A binder for this site on a DUF5071 domain-containing protein from Bacillota must cover a surface that is both greasy and charged. Tryptophans W19 and W88, with I86 and P89, offer nonpolar contact, but they lie among aspartates D58, D85, D122 and D123, which are costly to bury without polar partners. Much of the site is loop.

Target sequence: MSEGAKLEDIYKLIKDLSWNNPEHVQRDAVKELSNLKDEDVILLAKQSNDLCSKPCWDNAAIVLKNIGYPANAMALPYLMEWFQDITWPGVRPIITTLKDIETKILIPHIKNASISAINENDDCWANGLVYLIKELNLDQADFNNDKLFWKLEKIADR

The starting design is an 89-residue minibinder that meets the site with its first two helices and the loop between them.

Starting sequence: MDFKSLKKQFEKVIDSLEEYLEEHVDKASLNRRKKILKSHQDMLEIMEESLEKLEESYDDEEDLDILQDLIDEYEELINELEEIVEENE

Structure prediction before any mutation:
């Protein structure tokens, strides 16, 4: 099986997710892409204007939900980036997806994203991550009571 | 093109900005407000392009008017956010 030929098929299906396509084309693409796993799921989670553009994001989030954990595990670092703007398409389905994953799996990804948001002084991303943390019913104890959570909240409140 | 699918997606986008204005914007810094404003200005262009594409092959004027009304509603919400951004410089 050629990786190039398989990737080309996946690229077409991702473009079919766009709301500019007929509903049945979108639905068929969602069904077919829901069989992806491992590194291929990254293509759905990376928010690119060229491939998985904004008209695709709601359906891409639904696909990632359908795939489920652990098959969607490689997407998790990238899903944290969706919280850079809580008004983005797909954020609600992504929260739903994350609620089905064990806290011990999520915490490292949330911590890594929080460190990045703090280092970049990205108030919007910090705010989105605090929003996610609250939606997941997590608190300071889940982060071993370290200063990271307090620092994230301080930036998010600006 | 699919009127029902497009209408549903436009409504979700509008609901997202409406919720932001009602529950989040007052807590946001000027920088965060500007980023959200830019994001929705870009989305408005995307939605206008989607309607133009549908108009090329779709001729139910009542349905097209519904979509245009949604775009107009969204633009009014964007203008509201823009005023909030401008007031706080």
């Amino acid at each position: 099986m050629s990786e190039g030929a398989k990737l080309e098929d996946i690229y077409k299906l991702i473009k079919d997710l766009s709301w500019n396509n007929p509903e049945h084309v979108q639905r068929d693409a969602v069904k077919e892409l829901s069989n992806l796993k491992d590194e291929d799921v990254i293509l759905l989670a990376k928010q690119s204007n060229d491939l998985c553009s904004k008209p695709c994001w709601d359906n891409a989030a639904i696909v990632l939900k359908n795939i489920g954990y652990p098959a969607n595990a490689m997407a998790l670092p990238y899903l944290m980036e969706w919280f850079q703007d809580i008004t983005w398409p797909g954020v609600r389905p992504i929260i739903t997806t994350l609620k089905d994953i064990e806290t011990k799996i999520l915490i490292p990804h949330i911590k890594n994203a929080s460190i990045s948001a703090i280092n970049e002084n990205d108030d919007c991303w910090a705010n989105g991550l605090v929003y996610l943390i609250k939606e997941l019913n997590l608190d300071q104890a889940d982060f071993n009571n370290d200063k990271l959570f307090w620092k994230l909240e301080k930036i998010a409140d600006r | 093109m699919d009127f029902k699918s497009l209408k549903k997606q436009f409504e979700k986008v509008i609901d997202s900005l409406e919720e932001y204005l009602e529950e989040h914007v007052d807590k946001a810094s000027l920088n965060r407000r500007k980023k959200i404003l830019k994001s929705h200005q870009d989305m408005l262009e995307i939605m206008e392009e989607s309607l133009e594409k549908l108009e090329e092959s779709y001729d139910d004027e009542e349905d097209l008017d519904i979509l245009q009304d949604l775009i107009d509603e969204y633009e009014e919400l964007i203008n509201e956010l823009e005023e909030i951004v401008e007031e706080n410089e």

Every structure and every effect on binding described here is a computational prediction, not a measurement. Each round mutates the binder and is compared with the parent sequence, the best design so far.

Round 1 combines H24R in helix 1 with S39N, M43L and L51F in helix 2. Binder H24 rests against target I86 and Y131, S39 hydrogen-bonds to target D85 and W88, M43 lies on target W19, K54 and P89, and L51 has no stable contact. The set is computed to be favorable and becomes the parent sequence. R24 keeps the histidine's contacts and adds a hydrogen bond to target N127. N39 still bonds to target D85 while packing against W88, and L43 retains target W19 and P89. F51 stays off the interface. Arginine's reach and leucine's compact nonpolar shape may both help, but no mutation is isolated.

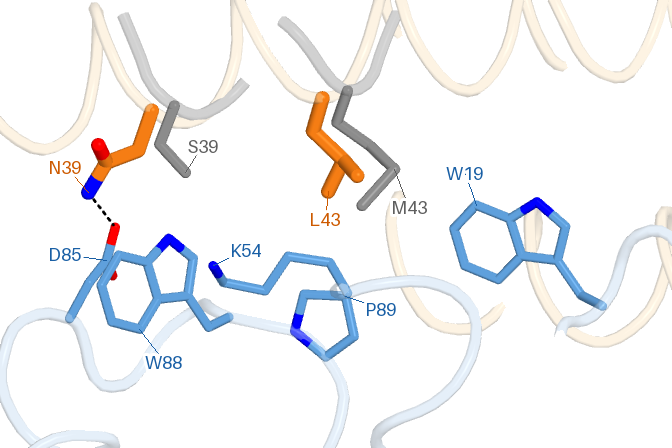
M43L and S39N beside target W19, K54, D85, W88 and P89, with old side chains gray, new ones orange and target residues blue. Each close-up shows one of several predicted models, with close polar atoms joined by dashes; the text goes by what most predictions agree on, which may be fewer bonds.

Round 2 introduces Q9T and S29Q. Binder Q9 touches target W19 and hydrogen-bonds to D58, while loop residue S29 bonds to the backbone of target R158. The variant scores far below the parent sequence. T9 keeps only target W19, and Q29 trades target R158 for D123. Threonine is probably too short to reach the carboxylate, and glutamine may be too large for the original loop fit.

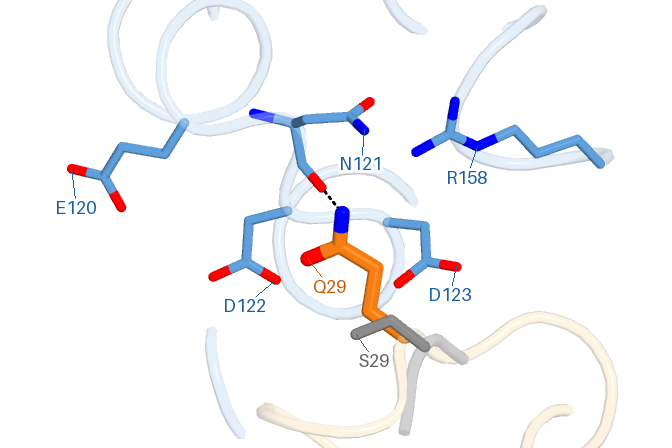
S29Q near target D122, D123 and R158, with the old binder laid onto the new pose.

Round 3 makes M1F, K12R, R24K and R32M. Binder M1 touches target N20, K12 forms a salt bridge with target D58, and R24 contacts target I86, Y131 and N127. R32, in helix 2, lies along target D123, C124 and N127, hydrogen-bonding to N127 and the A156 backbone. The combination is computed to be strongly unfavorable. R12 preserves the salt bridge, but F1 only grazes target P22, K24 keeps just target I86, and M32 packs without hydrogen bonds. Losing the polar contacts of both arginines is a plausible cause.

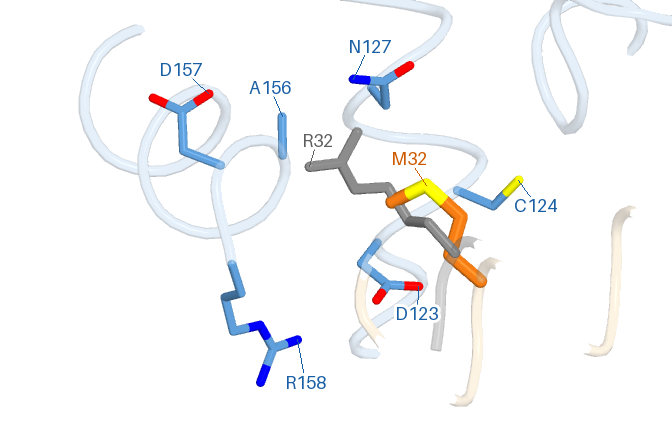
R32M with target D123, C124, N127 and A156 to R158.

Round 4 brings S16A, D26P, F51L and K53M. Of the original binder residues, only S16 has a lasting contact, a hydrogen bond to the backbone of target T87. This design falls far below the parent sequence. A16 packs against target T87 and M53 reaches target N20, while binder M47 leaves target W19. The contacts do not single out a cause, though proline at the end of helix 1 could disturb the adjoining loop.

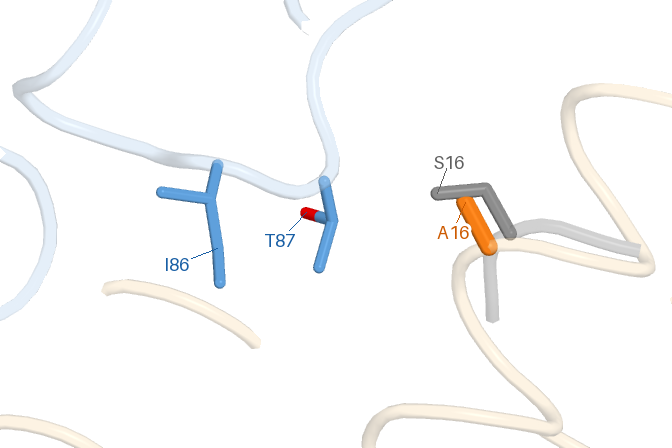
S16A next to target I86 and T87.

Round 5 pairs M1L with K12A, replacing the binder residues that touch target N20 and form the salt bridge with target D58. The computed effect is strongly unfavorable. L1 still touches target N20, whereas A12 contacts nothing steadily, and binder R32 slips off target D123. The missing charge pair is the likelier explanation.

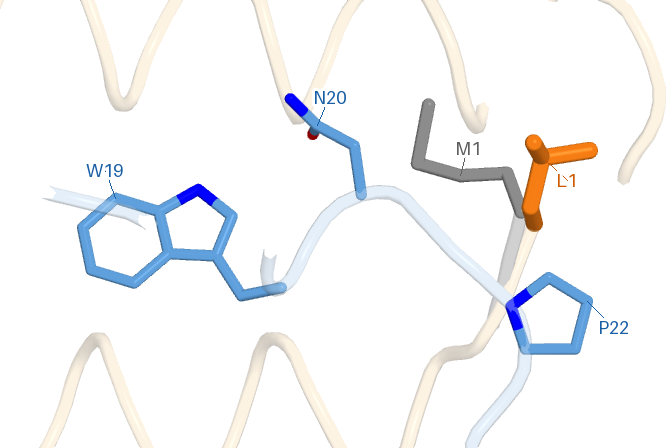
M1L beside target W19, N20 and P22.

In round 6 the mutations are L6Y, V13A, Y20M and L43M. Binder L6, V13 and L43 all surround target W19, with L43 also on P89, and Y20 covers target T87. The result scores far below the parent sequence. No reliable binding arrangement emerges, so new contacts cannot be assigned. Reshaping several side chains around the tryptophan at once may spoil their fit.

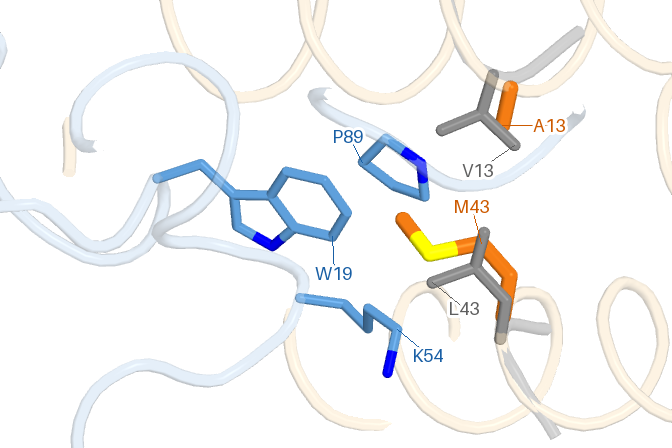
L43M and V13A near target W19, K54 and P89, with the variant laid onto the earlier design's pose.

Round 7 tests R24M and N39S. Binder R24 spans target I86, Y131 and N127, and N39 sits between target D85 and W88. The pair is computed to be highly unfavorable. S39 hydrogen-bonds to target D85 and W88, as it does in the starting design, but M24 retains only target I86. Binder D2 and S29 also lose contacts. Like lysine earlier, methionine misses target N127 and Y131, suggesting that a flexible chain alone cannot replace the guanidinium group.

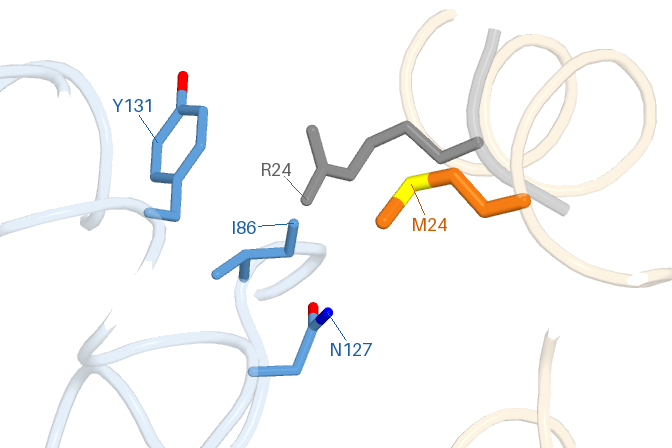
R24M with target I86, N127 and Y131.

Round 8 applies D2Y, V13A, S16N and S29G. Binder D2 touches target P22 and bonds to the backbone of E23, despite their like charges. V13 meets target W19, while S16 and S29 bond to the backbones of target T87 and R158, respectively. The variant ranks far below the parent sequence. Y2 spreads over target N20, N21 and P22, and N16 keeps its bond. However, A13 loses target W19 and G29 keeps only the main-chain bond to target R158. The smaller residues may give up more than the tyrosine adds.

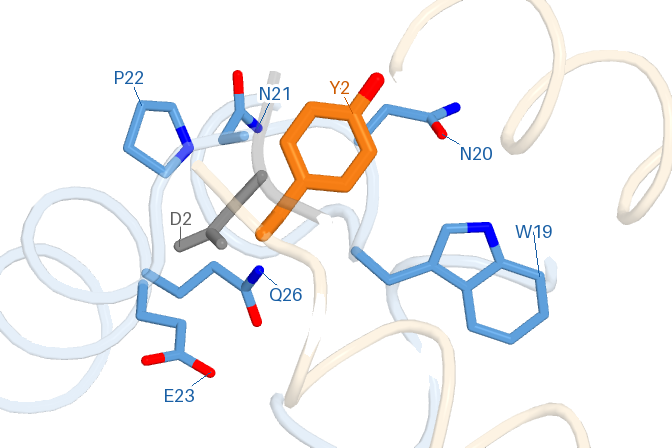
D2Y alongside target W19 to E23 and Q26.

Round 9 comprises M1E, R32I, I36M and H40Q. Binder M1 touches target N20, R32 contacts target D123, C124, N127 and A156, I36 rests on target D85 and C124, and H40 hydrogen-bonds to target T87. These changes are computed to be unfavorable. Q40 keeps the bond and M36 adds contact with target T87, but E1 merely brushes target E23, and I32 retains only target D123 and C124. Isoleucine cannot replace arginine's hydrogen bonds, which may contribute.

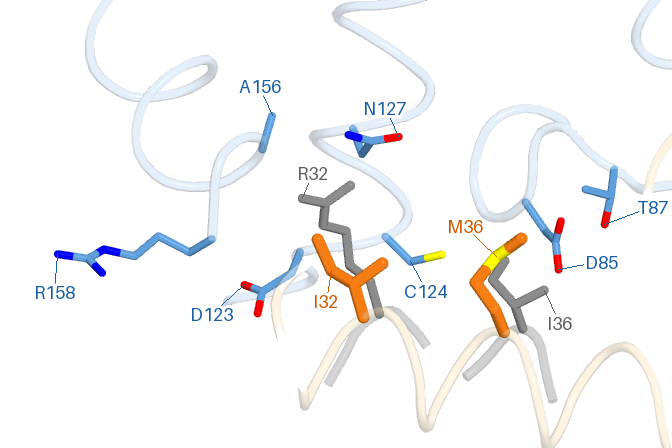
R32I and I36M among target D85, T87, D123, C124 and N127.

Round 10 makes M1P, S5T, S16W and L43T. Binder M1 touches target N20, S5 bonds to target Q26, S16 bonds to the target T87 backbone, and L43 covers target W19 and P89. The design scores far below the parent sequence. P1 keeps its contact, T5 shifts to target W19, W16 lies against target W88, P89 and R92, and T43 bonds to target K54. Binder V13 and M47 both lose target W19. The bulky indole or the polar threonine at 43 may disrupt the nonpolar cluster there.

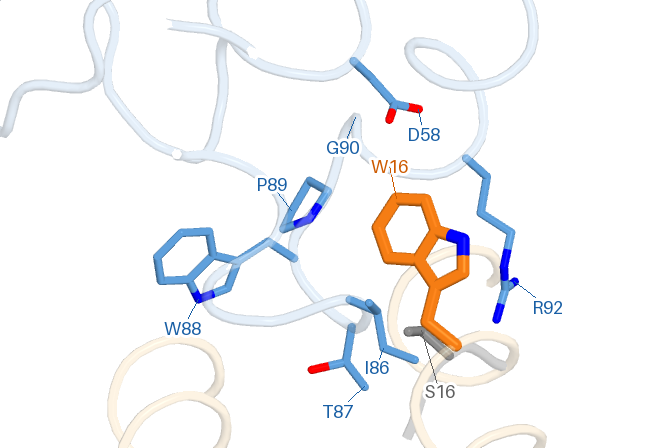
S16W near target T87, W88, P89 and R92.

Round 11 introduces R32K and I36V on neighboring turns of helix 2. Binder R32 contacts target D123, C124, N127 and A156, and I36 touches target D85 and C124. The pair is computed to be strongly unfavorable. K32 keeps the charge, packing and backbone bond, but loses the hydrogen bond to target N127. V36 only skims target D85 and T87. Even these conservative changes appear to loosen the patch, although their shares cannot be separated.

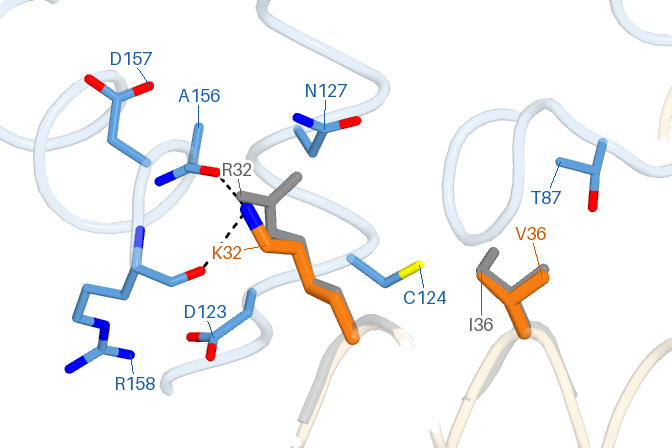
R32K and I36V facing target T87, D123, C124, N127 and A156.

Round 12 combines Y20F and D42E. Binder Y20 lies on target T87, and D42 in helix 2 has no persistent contact. The variant scores above the parent sequence and replaces it. F20 stays on target T87 and E42 remains free. Binder S16 gains packing against target T87 and S29 a hydrogen bond to target D123, while R32 loses its bond to target A156. The tyrosine hydroxyl seems dispensable, and glutamate generally suits helices better than aspartate, but the contacts give no clear reason for the gain.

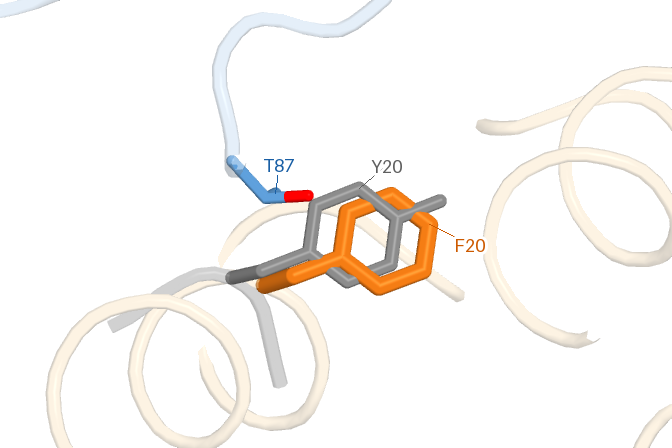
Y20F beside target T87.

Round 13 tests K12H, S16N, R32Y and I46M. Binder K12 pairs with target D58, S16 bonds to target T87, R32 lies along target D123, C124 and N127, and I46 touches target P55. The computed outcome is highly unfavorable. N16 and M46 preserve their contacts, but H12 loses the salt bridge, and Y32 loses target D123 and the bond to N127. Binder S29 also loses its main-chain bond to target R158. Removing positive charges beside target aspartates probably contributes.

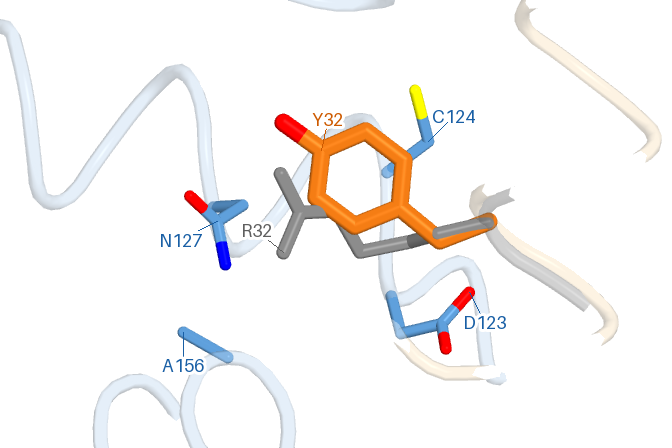
R32Y with target D123, C124, N127 and A156.

Round 14 makes E61Q and Y74M in helix 3, where neither original residue steadily touches the target. The design scores below the parent sequence. The replacements also stay clear, yet binder F20 loses target T87, and I46 gains target W19 as M47 loses it. Any effect is presumably indirect, through the packing of the binder's own helices.

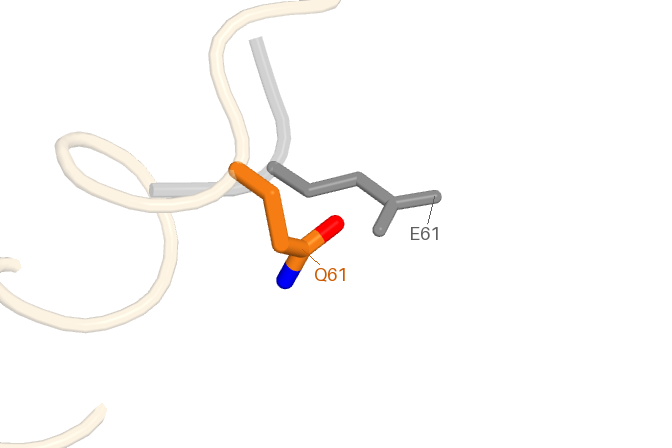
E61Q, with no target residue close enough to be drawn.

Round 15 pairs S16A with N88S. Binder S16 touches target T87 and bonds to its backbone, while binder N88 in helix 3 has no regular contact. The pair is computed to be roughly neutral, and the parent sequence is retained. A16 still packs against target T87, and S88 stays off the interface. The serine's hydrogen bond thus appears dispensable, suggesting that the other mutations drive the loss in round 4.

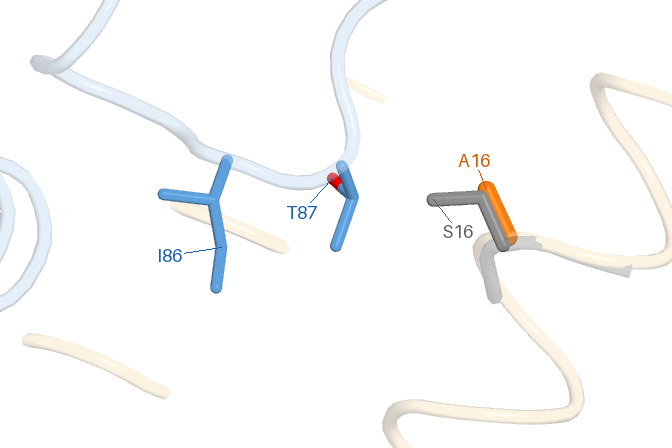
S16A beside target I86 and T87.

Round 16 introduces R32M and I36T. Binder R32 contacts target D123, C124 and N127, and I36 rests on target D85 and C124. The variant lands far below the parent sequence. M32 loses target D123 and the bond to N127, and T36, like valine before it, only grazes target D85 and T87. This patch seems to need arginine's polar head, isoleucine's bulk, or both.

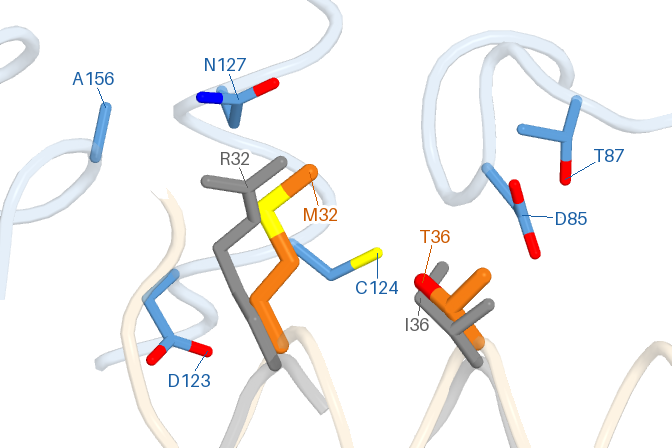
R32M and I36T near target D85, T87, D123, C124 and N127.

Round 17 combines S16A and R32E, replacing the binder residues that meet target T87 and target D123, C124 and N127, respectively. The change is computed to be unfavorable. A16 packs as before, and E32 keeps target C124 and the bond to N127 but leaves D123. Binder E42 gains a salt bridge with target K54, while S29 loses its main-chain bond to target R158. Since S16A is tolerated in round 15, the likely cause is the charge reversal beside an aspartate.

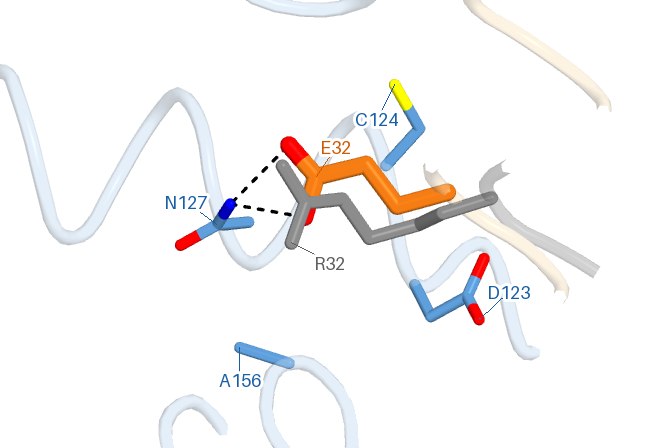
R32E with target D123, C124, N127 and A156.

The best design is that of round 12, carrying Y20F, H24R, S39N, D42E, M43L and L51F. It scores far above the starting design, and its interface is predicted with confidence.

Final sequence: MDFKSLKKQFEKVIDSLEEFLEERVDKASLNRRKKILKNHQELLEIMEESFEKLEESYDDEEDLDILQDLIDEYEELINELEEIVEENE

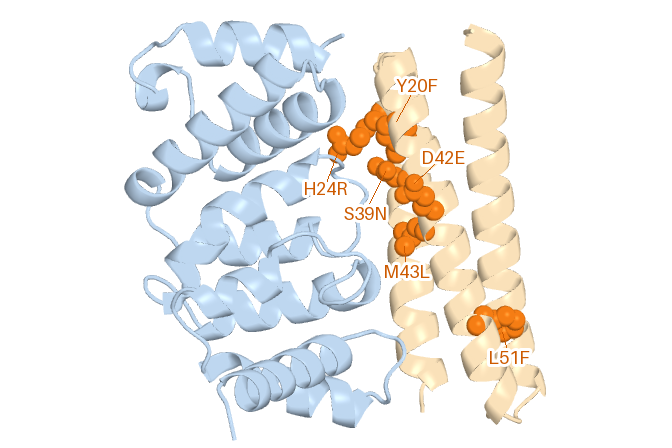
The final complex, with the target pale blue, the binder pale orange and side chains that differ from the start as orange spheres.

The predictions favor a nonpolar cluster of binder L6, V13, L43 and M47 around target W19, bordered by polar partners. These include K12 and Q9 for target D58, N39 for target D85, and K35 for target D122. Near target T87, they favor phenylalanine at binder position 20 and accept serine or alanine at 16. Arginine is preferred at 24, against target I86, although its bond to N127 is absent from the final model. At the far end, the favored set is S29 against the target R158 backbone, R32 along target D123, C124 and N127, and I36 against target D85 and C124.

Because mutations come in groups, these preferences remain inferences. The predictions argue against replacing R32, removing the positive charge at 12, shrinking the side chains at 13 or 36, and placing a polar residue at 43. They also caution against assuming that helix 3 can be changed freely because it lies away from the target.